# Swapping residues in a minibinder against EIIAB-Man

The target was EIIAB-Man from Bacillota, possibly a single domain of the protein.

Target sequence: MPIVLTRIDNRLIHGQVAVSWCSEVNANLIVVVDDKVCGDKTQQLLLDMAAPHGVGTRYFSIEEAIKKLPKAGPNQNIFLIVRDVSIIIKLIEGGIPIKEVNVGNMHFKEGKKQISSAISVDEEDINAFKKLGEMGIKCEAKRVPTENGTDMMKLIKEAE

Starting binder sequence: MNREALEIFERAVNRMERMVNTKVKTEENFLEVERDLKKMARKYIELEEELDENEDEEDEEDEEFLKEFYELLKRFFSLYQRFKARRLQ

Computed backbone of the complex, before any changes:
């Protein structure tokens, strides 16, 4: 199961961002892991509309992803998208081989501190990124492929 | 708030309800219904993005307005699924 990109994005599949990243990593399958979206056919229709032509889509709960991702063939180049870093922790605990994480968008809401233009975090988020770092998993803040990325732990440290 | 866009969605839902209820033959109308669904979905995405671009992120009226569009799209999609399941002549 080749996971060619793992991305955190509050909007999941949207616009030119999805097109750019799929082209950059040669993804032919987008897998959205979200316990609400997997049961919402209307939201799936909307996300399908945003996906690039010629790229497949799948919508799994966390439990389904753990069971089904290992069954993906070697020719499926998987772009894995989640809304939030806690889902990545759960996927890793379920045995999914995530080696690096792209942090695209983590929207501001009350209780979170903005640490970049696109990224806001609370203490639970910070602890999750520290845990990923301790596992040797690189987390890089990068909205689009042409942007220079920034290490998430550096951003967190600079925001204190 | 653009009331005209909401009225377009409401009319599309009403047309779909009539089609489901009148035993419309599916071969000729299936492609039209699918195109209508895609048009409604695209319009919802456009409205959502327009509201996200507004600097007033706390506007409750805009959020309720977008919820009305979503509920109409959900209702249309439900009717579409019933129409699709009735692919009998």
């Amino acid at each position: 199961m080749p996971i060619v990109l793992t991305r955190i994005d509050n909007r999941l599949i949207h616009g030119q961002v999805a097109v750019s990243w799929c082209s950059e990593v040669n993804a032919n399958l987008i897998v959205v892991v979200d316990d609400k979206v997997c049961g919402d056919k209307t939201q799936q229709l909307l996300l399908d509309m945003a996906a690039p032509h010629g790229v497949g889509t799948r919508y799994f709960s966390i439990e389904e992803a753990i069971k089904k991702l290992p069954k993906a063939g070697p020719n499926q180049n998987i772009f894995l998208i989640v809304r939030d870093v806690s889902i990545i922790i759960k996927l890793i605990e379920g045995g999914i081989p995530i080696k690096e994480v792209n942090v695209g968008n983590m929207h501001f809401k009350e209780g979170k501190k903005q640490i970049s233009s696109a990224i806001s975090v609370d203490e639970e988020d910070i602890n999750a990124f520290k845990k990923l770092g301790e596992m040797g998993i690189k987390c890089e803040a990068k909205r689009v492929p042409t942007e220079n990325g920034t290490d998430m732990m550096k951003l967190i440290k600079e925001a204190e | 708030m653009n009331r005209e866009a909401l009225e377009i969605f409401e009319r599309a839902v009403n047309r779909m309800e009539r089609m489901v209820n009148t035993k419309v033959k599916t071969e000729e109308n299936f492609l039209e219904v699918e195109r209508d669904l895609k048009k409604m979905a695209r319009k919802y995405i456009e409205l959502e993005e327009e509201l996200d671009e507004n600097e007033d992120e706390e506007d409750e009226e805009d959020e309720e307005f977008l919820k009305e569009f979503y509920e109409l799209l959900k209702r249309f999609f439900s009717l579409y699924q019933r129409f699709k399941a009735r692919r009998l002549q």

All structures and binding effects described here were predicted by computation, and none was measured.

## Round 1: Leu6Ala/Asn29Ala/Val33Leu

Leu6Ala/Asn29Ala/Val33Leu scored below the parent, which was the starting design. Binder Leu6 sat in helix 1 and Asn29 and Val33 in helix 2, and none had kept up a contact with the target. The variant could not be placed on the target with confidence, so the contacts offered no explanation. Altered packing within the binder was one possibility. The parent was kept.

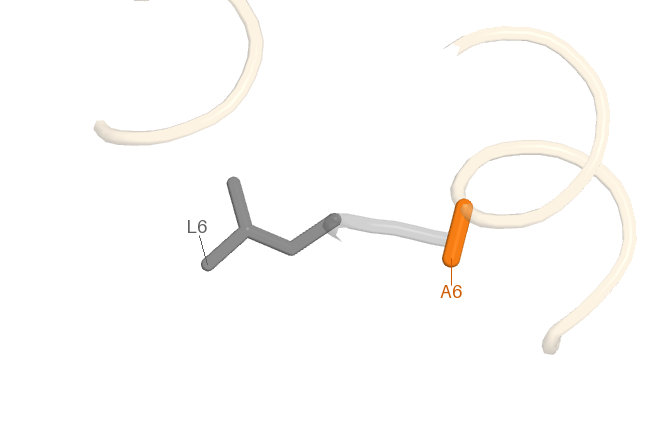
Binder swap Leu6Ala, with no target residue near enough to draw; close-ups show the old side chain in gray, the new one in orange and target residues in blue. Only one of the repeated predictions is pictured each time, with dashes for its possible hydrogen bonds; only those that persist from model to model count as bonds in the text.

## Round 2: Arg42Glu/Ile45Ser/Phe77Tyr

Arg42Glu/Ile45Ser/Phe77Tyr gave a predicted loss. On the parent's helix 2, Arg42 lay against target Met49 and Ile45 against target Leu46, while Phe77 on helix 3 rested on target Lys41 and Leu45. The swaps reversed a charge, replaced a branched hydrocarbon with a small polar group and added a hydroxyl to the ring. Together they may have spoiled the fit to this largely nonpolar stretch of target helix, but no reliable pose emerged to show how. All three were dropped.

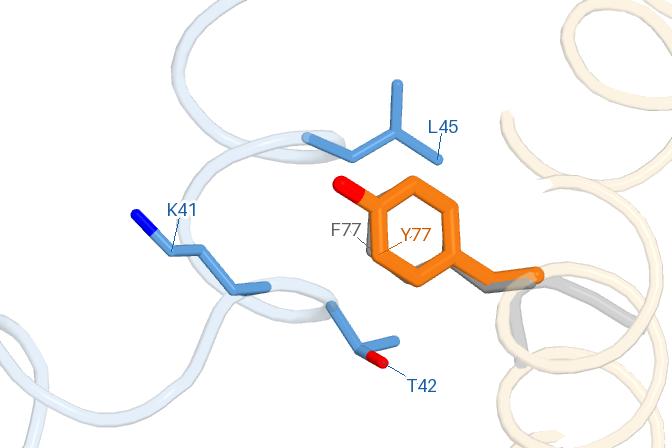
Binder swap Phe77Tyr, with the variant overlaid on the parent's pose, beside target Lys41, Thr42 and Leu45.

## Round 3: Asp52Val/Tyr70Phe

With Asp52Val/Tyr70Phe, the design scored far below the parent. Binder Tyr70, on helix 3, had hydrogen-bonded to target Asp40 and packed against target Thr42 and Leu46. Phenylalanine retained the ring but lacked the hydroxyl. Binder Asp52, on helix 2, had only grazed target Arg11, and valine removed the negative charge near that arginine. Either swap could have cost a polar interaction, though the variant's position was too uncertain to tell, and the parent stood.

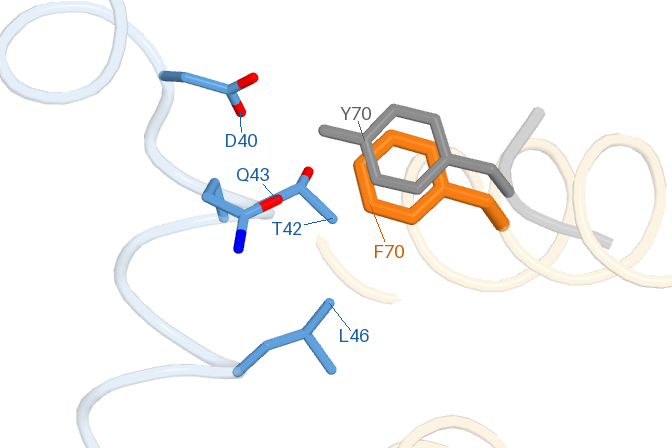
Binder swap Tyr70Phe with target Asp40, Thr42, Gln43 and Leu46.

## Round 4: Glu46Lys/Gln81Glu

Glu46Lys/Gln81Glu came out as a predicted loss. Neither binder Glu46 in helix 2 nor Gln81 in helix 3 had a lasting contact with the target, and the variant found no well-defined binding mode. Both swaps changed the binder's surface charge, but the contacts did not account for the result. The pair was discarded.

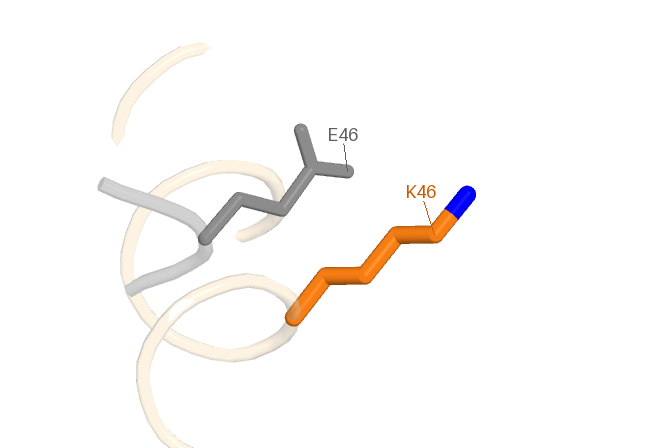
Binder swap Glu46Lys, with no target residue within drawing range.

## Round 5: Tyr44Phe/Asp52Asn/Phe77Ile

A large predicted loss followed Tyr44Phe/Asp52Asn/Phe77Ile, and the parent stayed. Binder Tyr44, which leaned on target Leu46 from helix 2, lost its hydroxyl. Binder Asp52 became neutral beside target Arg11, and the flat ring over target Lys41 and Leu45 gave way to a β-branched side chain. With no trustworthy pose, these effects could not be separated. As in round 3, however, a steep drop accompanied removal of the acid at binder position 52.

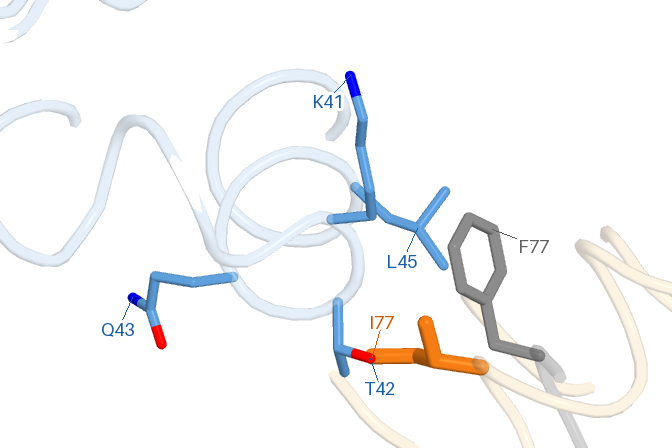
Binder swap Phe77Ile, superimposed on the parent's pose, with target Lys41, Thr42, Gln43 and Leu45.

## Round 6: Tyr70Phe/Phe77Arg

Tyr70Phe/Phe77Arg scored far below the parent and was set aside. Binder position 70 again lost the hydroxyl that could bond to target Asp40. At binder position 77, arginine brought a positive charge to a site bordered by target Lys41 and Leu45, where it would plausibly be repelled by one and poorly matched to the other. That remained an inference, since the modelled placement was unreliable.

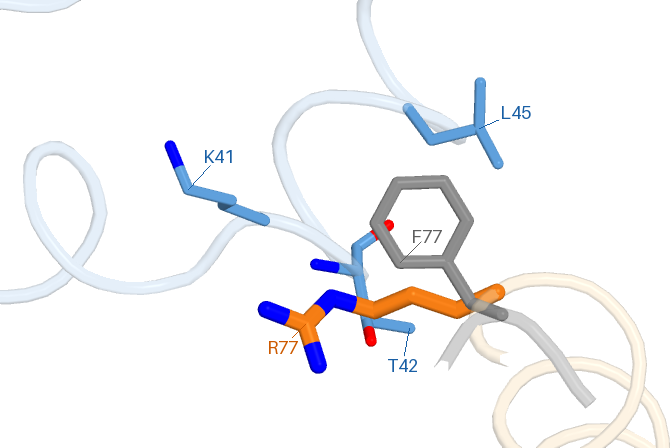
Binder swap Phe77Arg with target Lys41, Thr42 and Leu45.

## Round 7: Arg42Lys/Tyr70Arg

The predicted loss from Arg42Lys/Tyr70Arg was large. Lysine preserved the charge and much of the aliphatic stem at binder position 42, next to target Met49. Arginine at binder position 70 could in principle have paired with target Asp40, but it gave up the ring that had covered target Thr42 and Leu46. No convincing complex was modelled, so nothing indicated that such a pair formed. The parent was unchanged.

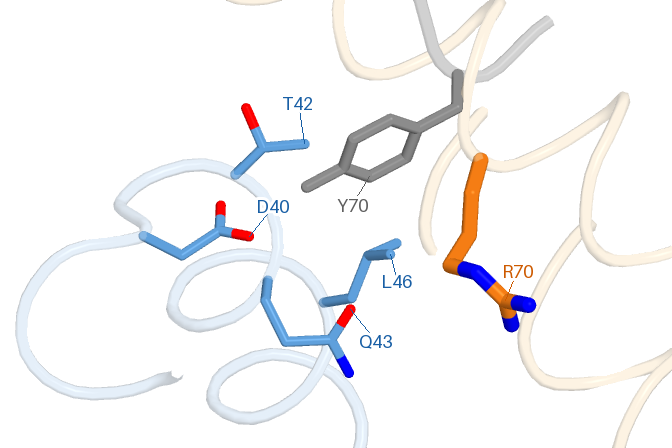
Binder swap Tyr70Arg with target Asp40, Thr42, Gln43 and Leu46.

## Round 8: Ile45Leu/Tyr70Leu

Ile45Leu/Tyr70Leu also scored below the parent. Both original binder residues had touched target Leu46, and both replacements were hydrophobic, yet the variant did not settle into a dependable pose. Leucine at binder position 70 offered neither a ring nor a hydroxyl. Every variant lacking Tyr70 had now lost ground, suggesting that the site needed both features, although each had carried a second swap. Neither leucine was kept.

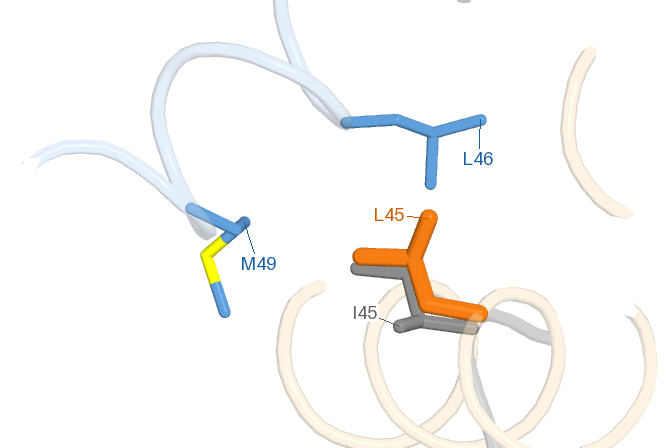
Binder swap Ile45Leu, laid over the parent's pose, with target Leu46 and Met49.

## Round 9: Leu37Ile/Phe77Asp

For Leu37Ile/Phe77Asp the result was a predicted loss. Binder Leu37 on helix 2 and Phe77 on helix 3 had both pressed against target Leu45. Isoleucine moved the branch point of one, and aspartate made the other short and charged. Any attraction to target Lys41 may have been outweighed by poorer nonpolar packing, but the docking was too doubtful to confirm this. The starting design remained the parent.

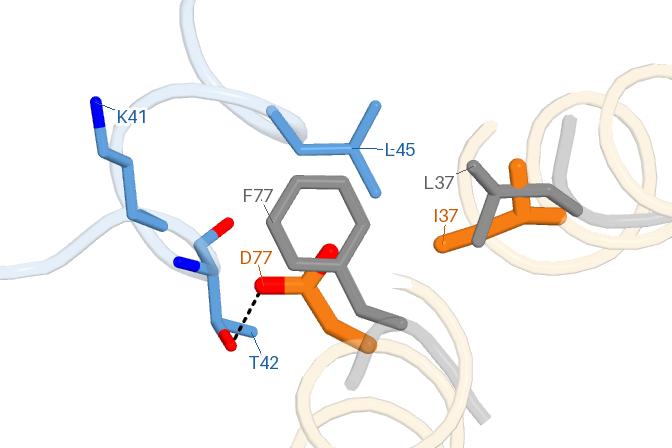
Binder swaps Phe77Asp and Leu37Ile with target Lys41, Thr42 and Leu45.

## Round 10: Ile45Asn/Asp52Glu

Ile45Asn/Asp52Glu scored above the parent and replaced it. Binder Asn45 still packed against target Leu46, as isoleucine had, and added a hydrogen bond to that residue's backbone. Its amide apparently had a reach and bonding geometry that serine and leucine lacked.

Binder Glu52, one methylene longer than the aspartate that had just brushed target Arg11, now lay against the arginine and formed a salt bridge with it. This fitted the earlier losses with valine and asparagine, neither of which carried a charge. Both swaps gained a polar contact, so the credit could not be divided.

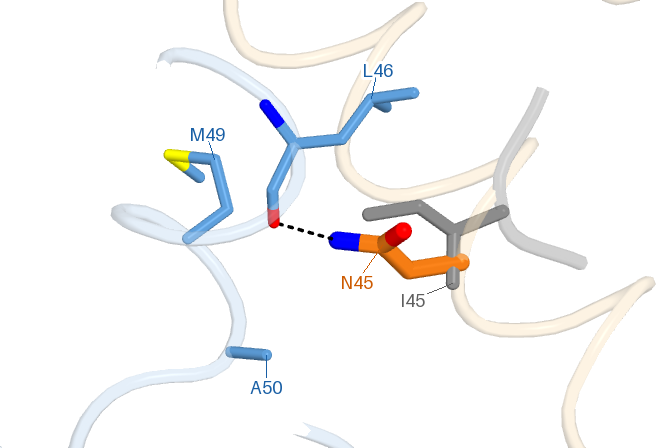
Binder swap Ile45Asn with target Leu46, Met49 and Ala50.

## Round 11: Met16Phe/Glu32Arg/Glu49Asp

Met16Phe/Glu32Arg/Glu49Asp brought a predicted gain, and all three swaps were carried forward. In the parent from round 10, binder Glu49 on helix 2 made a salt bridge to target Arg11, and the shorter aspartate preserved it. Binder positions 16 in helix 1 and 32 in helix 2 had no persistent target contact before or after. Elsewhere, binder Tyr70 picked up packing against target Gln43. A small adjustment in how the binder sat might have been responsible, but the contacts did not identify which swap helped.

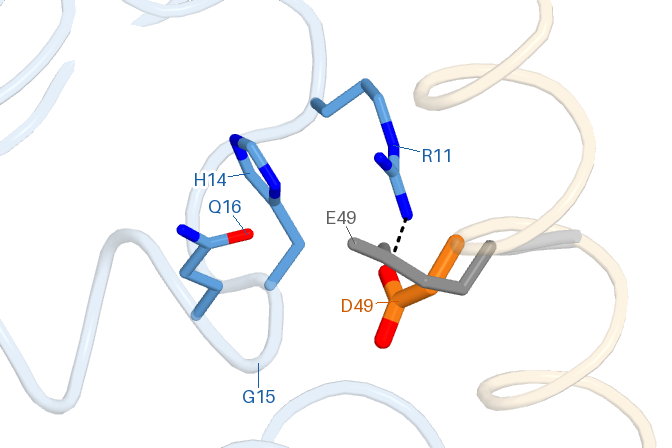
Binder swap Glu49Asp with target Arg11, His14, Gly15 and Gln16.

## Round 12: Phe77Leu/Gln81Glu

The Phe77Leu/Gln81Glu variant scored above the parent and took its place. Binder Phe77 had by then been contacting target Lys41, Thr42 and Leu45, and leucine kept the first two while letting go of Leu45. A nonpolar side chain without β-branching may have suited the site, in keeping with the losses seen alongside tyrosine, isoleucine, arginine and aspartate.

Binder Glu81, like the glutamine before it, only skimmed target Lys41, though its charge was complementary. The same swap had been part of a predicted loss in round 4, so it was no assured benefit. The contacts alone did not explain this gain.

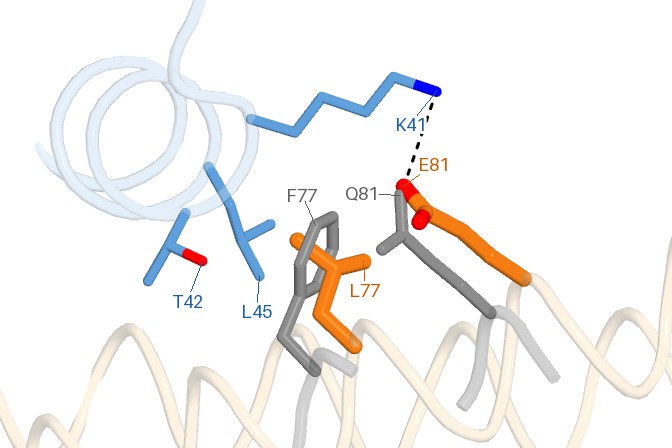
Binder swaps Phe77Leu and Gln81Glu with target Lys41, Thr42 and Leu45.

## Round 13: Glu7Arg/Leu79Ile

Glu7Arg/Leu79Ile scored about level with the parent. Binder position 7 in helix 1 and position 79 in helix 3 made no sustained contact with the target in either design, which probably explained why a charge reversal and a change of branching mattered so little. The round 12 design remained the parent.

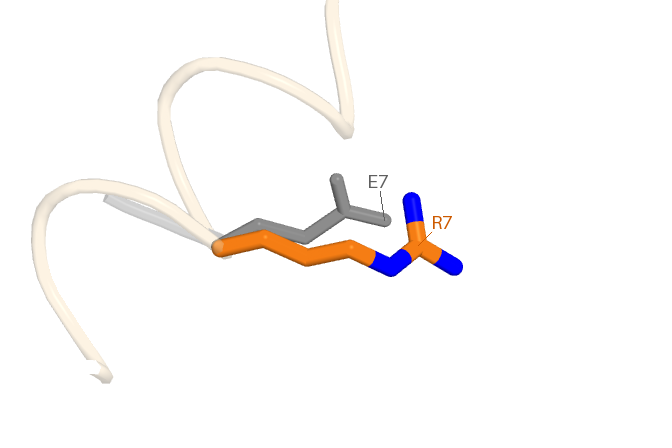
Binder swap Glu7Arg, with no target residue close enough to show.

## Round 14: Glu71Pro/Lys74Ser

Glu71Pro/Lys74Ser produced a predicted loss. Binder Lys74 had been making only marginal contact with target Thr42, whereas serine both packed against it and hydrogen-bonded to it. Binder position 71 stayed clear of the target, but proline lacks a backbone amide hydrogen and tends to distort helices. Placed in helix 3 directly after Tyr70, it may have cost more than the new bond supplied. Serine was not tested alone, and both swaps were dropped.

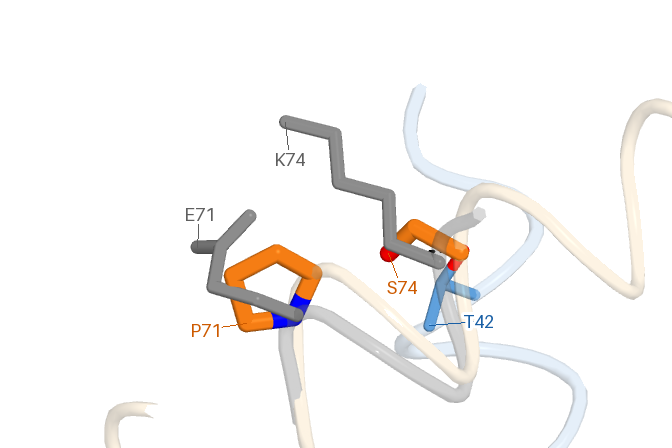
Binder swaps Lys74Ser and Glu71Pro with target Thr42.

## Round 15: Asn45Arg/Glu52Tyr/Glu81Tyr

Asn45Arg/Glu52Tyr/Glu81Tyr scored far below the parent and was not kept. Binder Arg45 still touched target Leu46 but lost the hydrogen bond to its backbone. Binder Tyr52 packed against target Arg11 and His107, with no salt bridge, and Tyr81 gave up the faint contact with target Lys41. Two other contacts disappeared, binder Lys38 with target Met49 and binder Tyr70 with target Gln43. The bulkier side chains seemed to have undone both polar contacts gained in round 10 and loosened the surrounding fit.

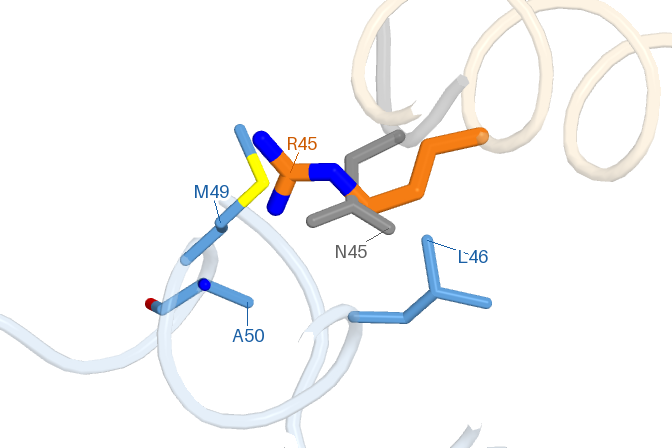
Binder swap Asn45Arg with target Leu46, Met49 and Ala50.

## The best design and what the target wanted

The best design came from round 12 and carried Met16Phe/Glu32Arg/Ile45Asn/Glu49Asp/Asp52Glu/Phe77Leu/Gln81Glu. It scored far above the start, and its interface was predicted with confidence.

Final binder sequence: MNREALEIFERAVNRFERMVNTKVKTEENFLRVERDLKKMARKYNELEDELEENEDEEDEEDEEFLKEFYELLKRFLSLYERFKARRLQ

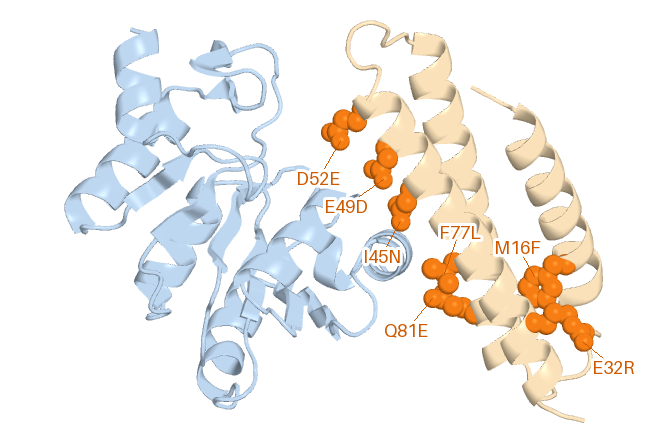
The whole final complex, with the target in pale blue, the binder in pale orange and side chains that differ from the start as orange spheres.

The predictions favored a binder whose helices 2 and 3 covered the target helix running from Lys41 to Ala50, mostly through nonpolar packing. Binder Leu37 and Ala41 met target Leu45, binder Lys38 and Arg42 lay along target Met49, and binder Tyr44 and Leu73 met target Leu46, with Leu73 also touching Thr42.

Tyrosine was preferred at binder position 70, against target Thr42, Gln43 and Leu46. Its initial hydrogen bond to target Asp40 was absent from the final model, so the hydroxyl's role stayed uncertain. Binder position 77 did best with leucine against target Lys41 and Thr42, and position 45 with asparagine bonded to the backbone of target Leu46. At the target's Arg11 loop, the models favored acids, with binder Glu48, Asp49 and Glu52 all forming salt bridges to that arginine.

Because swaps always came in groups, these preferences were inferences. With that caveat, the predictions argued against replacing binder Tyr70, removing the charge at position 52, putting a charged residue at 77 or arginine at 45, and introducing proline into helix 3.